A minibinder for a clostridial copper-binding protein

The target, a four-helix bundle copper-binding protein from Clostridium: MGIVNTGADPYQACIYACGRCAQACYECLDDCLNEEDVNPRKNCVKILIECAKMCEMSVGLMAMNAQFAKDYCKLCATICDKCSQECKMVQDEHCQKCAQECTTCAEECNKMARM

The starting binder, 71 residues long: NKAKKERLLILNSELAVFQNFFDDVFELKKEVEKEHGASDDDDMNFNPVLAYYQAEADAVKVRIAAAEASP

This is the structural model for those sequences.
Amino acid sequence: MGIVNTGADPYQACIYACGRCAQACYECLDDCLNEEDVNPRKNCVKILIECAKMCEMSVGLMAMNAQFAKDYCKLCATICDKCSQECKMVQDEHCQKCAQECTTCAEECNKMARM
Amino acid sequence: NKAKKERLLILNSELAVFQNFFDDVFELKKEVEKEHGASDDDDMNFNPVLAYYQAEADAVKVRIAAAEASP
């Protein structure tokens, strides 16, 4: 079920996961930038921005029922998986929590891409 | 100063991200074309996204130049 439209939305689970992931990535980004030393987190900063922006784009494409939304979901899943891997290497609690959301998002995007 | 360094870190990261997205979408288009053969439908669906990421990269370049020029 969509938010505005009352009809079935086949992408809703993936849309929800991407929305959560984008928010988690931006929250984690802010926390990384507020750390005393950002240098050990620079790779994480870049991938967090990349993942958040890809997830935002994916929500829009799925919400518009764009042709090729499933192909973009495959790309989104790859980026989310990479973000999860990078965040897991940082011991900060916020990075570990973000990695969990990125893993869930990658799983939902992979399910969508296979449908 | 620290604020300027952080702004430039974010802006340079965004530039790299949009350039990566352009490359990734370009490769996705190529993969889809291999599966289906090239078609005008592929251009209509992918080229607006490619143009979007190029425009975003260009806008970030302007912001980087402005941030570098600021005191």

The site runs along the target's helices. Binder helix 1 stretches from target L33, past K46, E50 and K53, to F68 and Y72, where binder helix 2 also makes contact. All structures and binding changes here are computed, not measured. Mutations are made in the binder, and each mutant is compared with the template, the best design so far.

I10M and F18Y are evaluated together, and the prediction is unfavorable. In template helix 1, I10 rests against target L33 and F18 against target K53. The mutant cannot be placed reliably on the target, and the effects of the flexible methionine and the added hydroxyl cannot be separated.

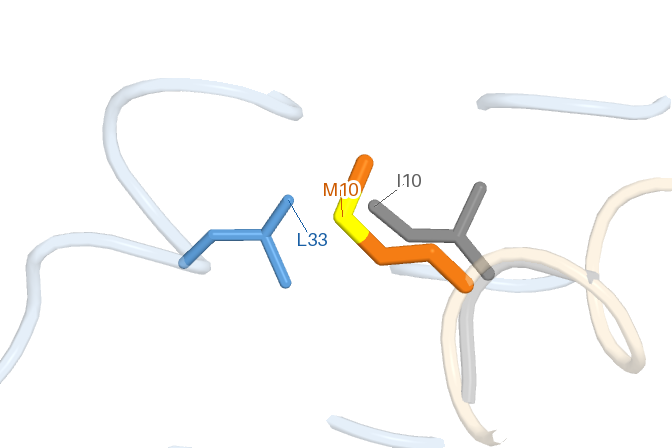
I10M near target L33, overlaid on the template's pose, with the old side chain gray, the new one orange and target residues blue. Dashes in these pictures mark polar contacts in a single prediction; only those that persist from model to model count as bonds in the text.

Carrying D24V, the binder is predicted to be impaired in binding. Its D24, in helix 1, touches target L75 but lies near the like charge of target E50. Valine would remove that repulsion, yet no dependable complex emerges, so the contacts leave the loss unexplained.

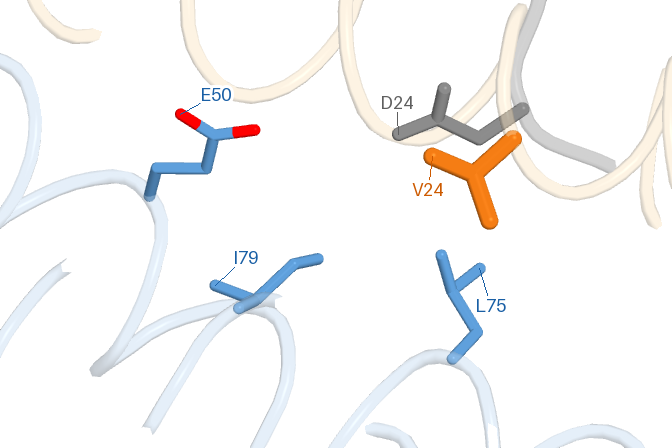
D24V overlaid on the template's pose, with target E50, L75 and I79.

The binder with L9F is expected to underperform the template. Its L9, in helix 1, only grazes target V38. The mutant's placement is uncertain, but a rigid ring may fit poorly beside this target loop.

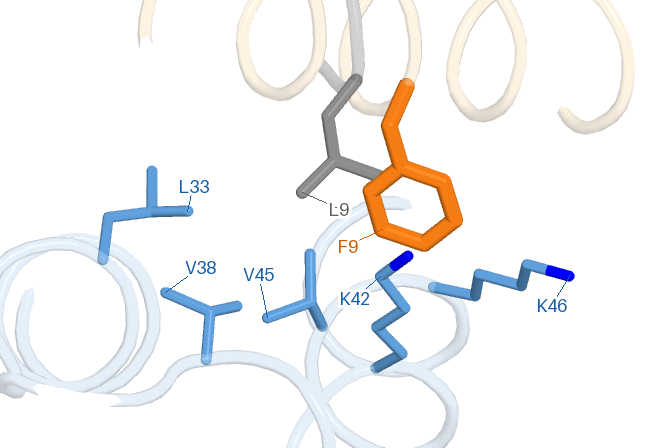
L9F with target L33, V38, K42, V45 and K46.

If D42I is introduced, predicted binding improves greatly. The aspartate in binder helix 2 hardly reaches target F68, whereas isoleucine packs against it. A branched hydrocarbon probably suits the aromatic ring better than a carboxylate, which is costly to strip of water. This mutant becomes the template.

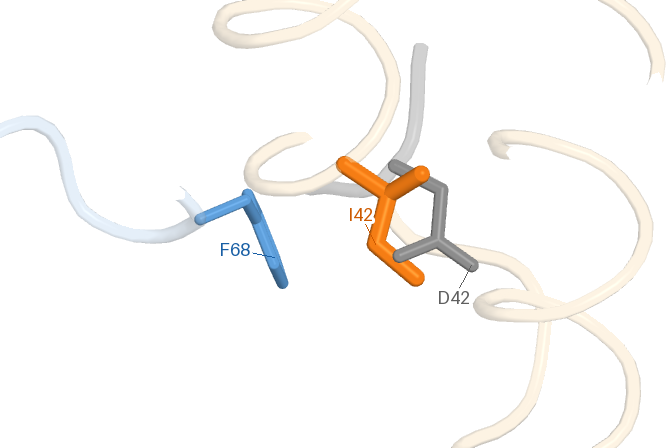
D42I beside target F68.

With E6K, modelled binding goes up. The lysine in binder helix 1 keeps the glutamate's contact with target L33 and adds a hydrogen bond to its backbone. An amine can donate to a carbonyl where a carboxylate cannot, which may explain the gain. E6K is carried forward.

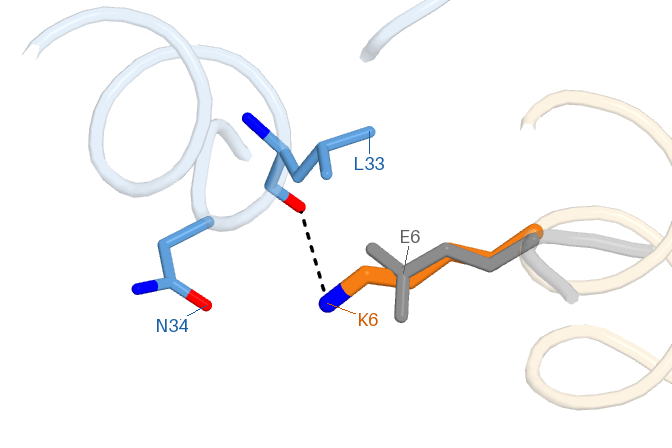
E6K with target L33 and N34.

The computed effect of Y53L is to weaken binding. Tyrosine in binder helix 2 lies against target M57, which the shorter leucine only brushes. Methionine associates well with aromatic rings, and a new salt bridge from binder E14 to target K53 apparently fails to compensate.

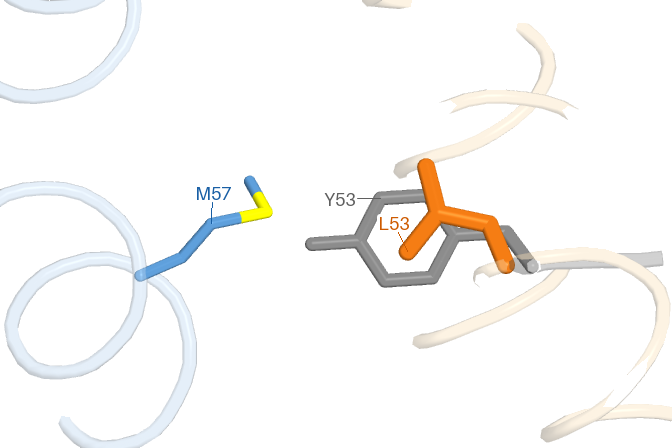
Y53L beside target M57.

S13I and V17A are assessed as a pair, and the prediction is strongly favorable. In binder helix 1, S13 touches only target K46, while I13 reaches target K42, V45 and K46. Binder position 17 shifts from target I49 and E50 to K46 and I49. Isoleucine plausibly covers the target's valine and the lysines' hydrocarbon stems while alanine permits a close approach, though neither is tested alone. Both enter the template.

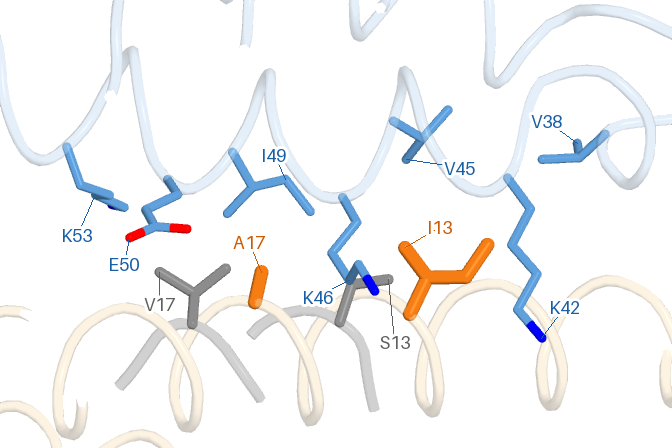
S13I and V17A with target K42, V45, K46, I49 and E50.

Carrying F21V, the binder is essentially unchanged in predicted binding. The phenylalanine in helix 1 spans target E50, K53, M54 and M57, of which valine keeps only E50. Binder N20 gains a hydrogen bond to target E50, perhaps offsetting the lost packing. The template keeps F21.

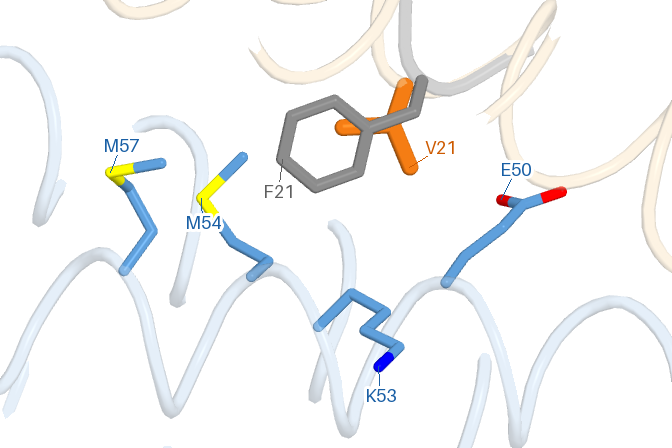
F21V with target E50, K53, M54 and M57.

The binder with I42Y is predicted to fall far short of the template. Both side chains contact target F68, so contact alone does not explain the difference. The compact isoleucine may simply fit the ring better.

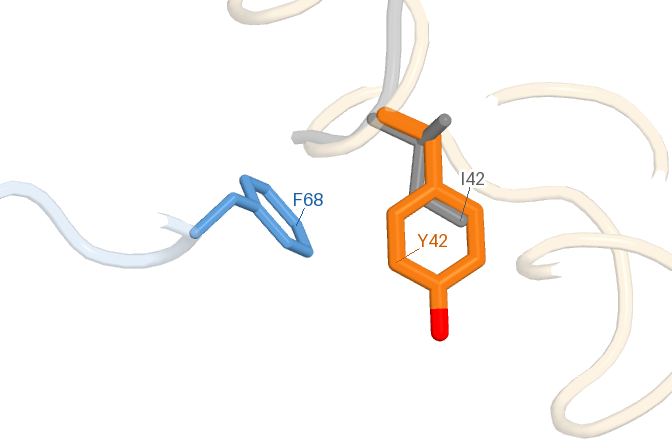
I42Y beside target F68.

If A17R and V32W are introduced, binding is expected to weaken sharply. In template helix 1, A17 sits against target K46 and I49, and V32 against target F68 and D71. The mutant settles into no trustworthy position. Arginine beside a lysine could be repelled, and either large residue could crowd the interface.

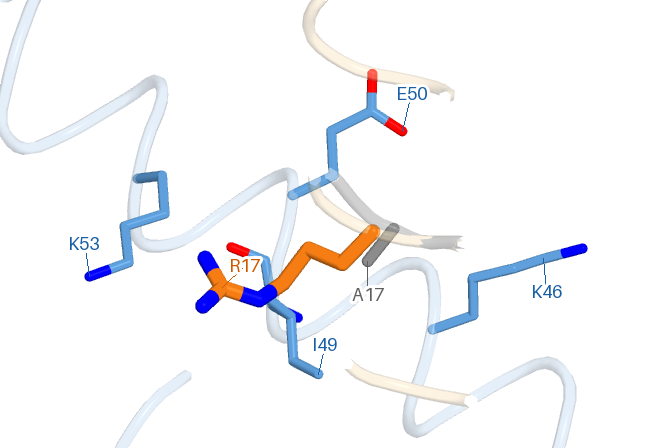
A17R overlaid on the template's pose, with target K46, I49, E50 and K53.

With L9Y, computed binding goes down. Binder L9 now packs against target V38 and N39. Tyrosine keeps both, reaches target K42 and hydrogen-bonds to N39. However, binder K2 loses its salt bridge to target E36, and binder A16 its contact with target K46, suggesting that the local gains disturb the fit nearby.

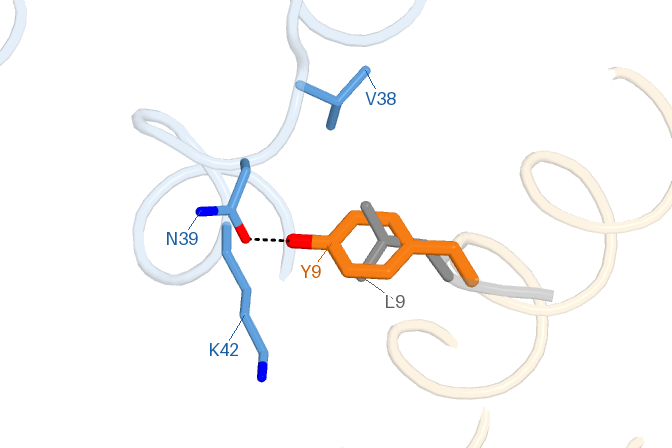
L9Y with target V38, N39 and K42.

The predicted effect of A17L is to weaken binding severely. Binder A17 fits against target K46 and I49, but leucine yields no convincing complex. Valine is accommodated in earlier templates, so the longer leucine probably exceeds the available space.

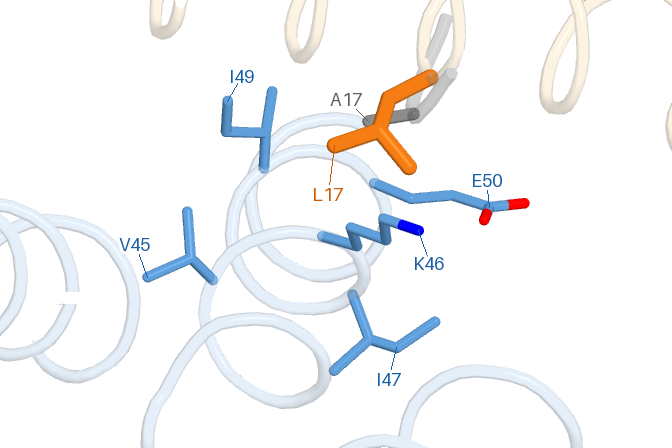
A17L with target V45, K46, I49 and E50.

I13E and N45L are evaluated together, and the prediction is strongly unfavorable. Binder E13 retains target K42 and K46 but loses V45. In binder helix 2, L45 touches target F68 and Y72 but lacks the backbone hydrogen bond to Y72 seen with asparagine. Either loss could matter, and placing an acid beside two lysines does not rescue the pair.

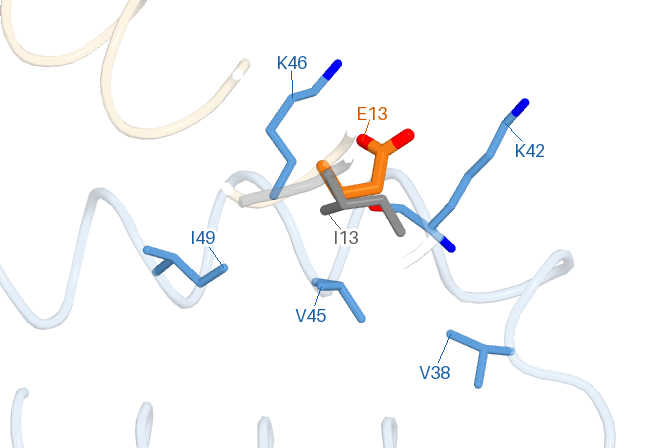
I13E with target K42, V45 and K46.

Carrying F21T, the binder is about unchanged in modelled binding. Threonine only skims target E50 and M54, giving up the ring's contacts with target K53 and M57. As with valine, binder N20 gains a hydrogen bond to target E50, which may again balance the loss. F21 stays in the template.

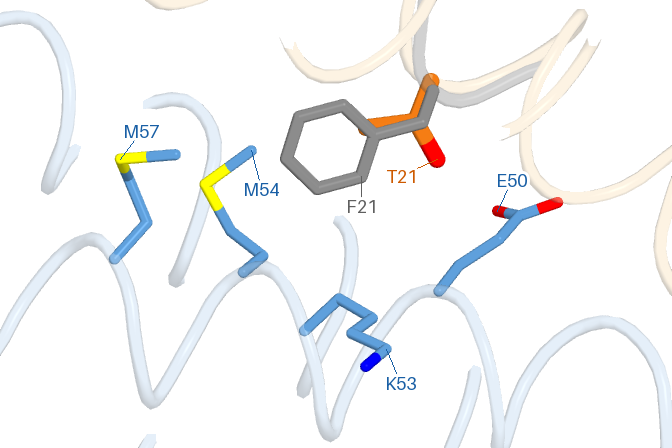
F21T with target E50, K53, M54 and M57.

The binder with K6I and L28M is predicted to underperform the template by a wide margin. Binder K6 now hydrogen-bonds to the backbone of target L33 and E35, whereas isoleucine makes no lasting contact, and the salt bridge from binder K2 to target E36 also disappears. Farther along binder helix 1, M28 meets target D71, Y72 and L75 as leucine does. The lost polar contacts are a plausible cause, although neither mutation is isolated.

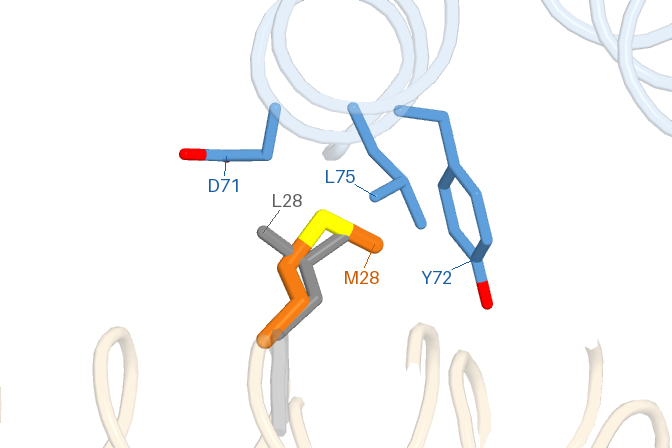
L28M with target D71, Y72 and L75.

If F21L and A69E are introduced, binding is expected to improve. Binder L21 keeps target E50 and K53 but releases M54 and M57, while position 69, in binder helix 2, has no persistent target contact before or after. Binder N20 gains a hydrogen bond to target E50, and binder E31 a salt bridge to target K74. Leucine may leave room for N20 while packing more than valine or threonine, but the credit cannot be divided between the mutations. Both are kept.

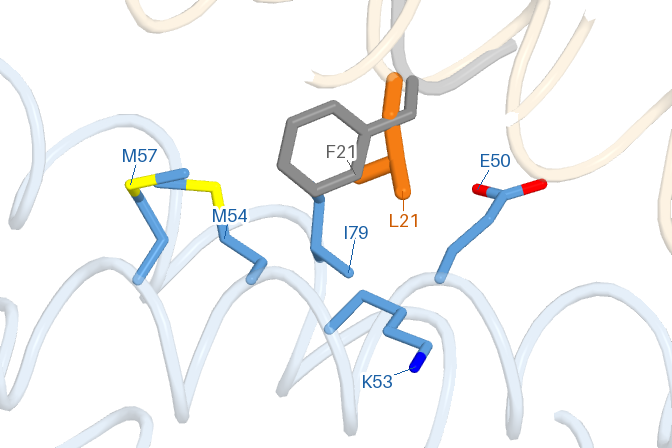
F21L with target E50, K53, M54 and M57.

With A17L and N45Y, predicted binding drops steeply. In the template, A17 touches target I49, while N45 lies against target F68 and makes a backbone hydrogen bond with target Y72. No reliable arrangement is found for the mutant. A17L alone is already very damaging and may suffice here, leaving the tyrosine's effect unknown.

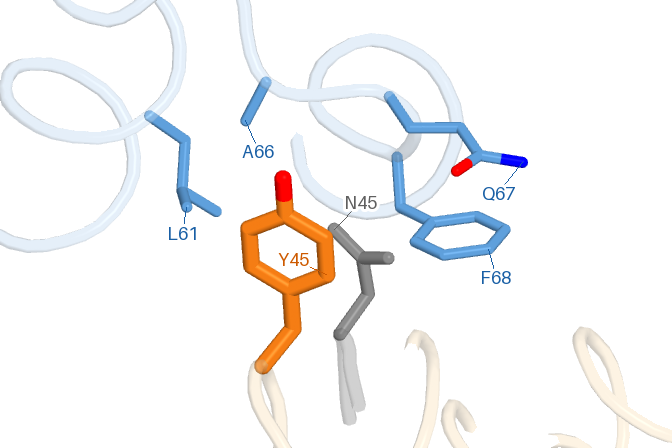
N45Y with target L61, A66, Q67 and F68.

The best design carries E6K, S13I, V17A, F21L, D42I and A69E. It is predicted to bind far better than the starting binder, through a confidently modelled interface.

Its sequence: NKAKKKRLLILNIELAAFQNLFDDVFELKKEVEKEHGASDDIDMNFNPVLAYYQAEADAVKVRIAAAEESP

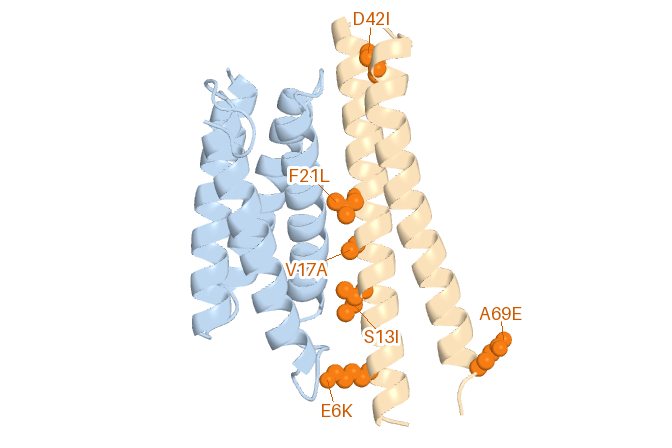
The final complex, with the target pale blue, the binder pale orange and the side chains that differ from the start as orange spheres.

Against this target, the predictions favor hydrophobic side chains of carefully matched size: isoleucine at binder position 42 against target F68, and isoleucine at 13 across target K42, V45 and K46, paired with alanine at 17 against target I49. Binder position 21 tolerates smaller residues than phenylalanine, and the best design has leucine there. Binder V25, L28, V32, N45, F46 and V49 cover the surface around target F68 and Y72, and tyrosine is preferred to leucine at binder position 53, beside target M57.

Among polar groups, the predictions favor lysine at binder position 6, donating hydrogen bonds to the target backbone. Binder K2, N20 and E31 add links to target E36, E50 and K74, respectively. The computed results argue against large residues at binder position 17, aromatic rings at 9, tyrosine or aspartate at 42, and valine in place of D24. Removing the lysine at 6 or placing an acid at 13 also looks risky, although each is tested only alongside another mutation.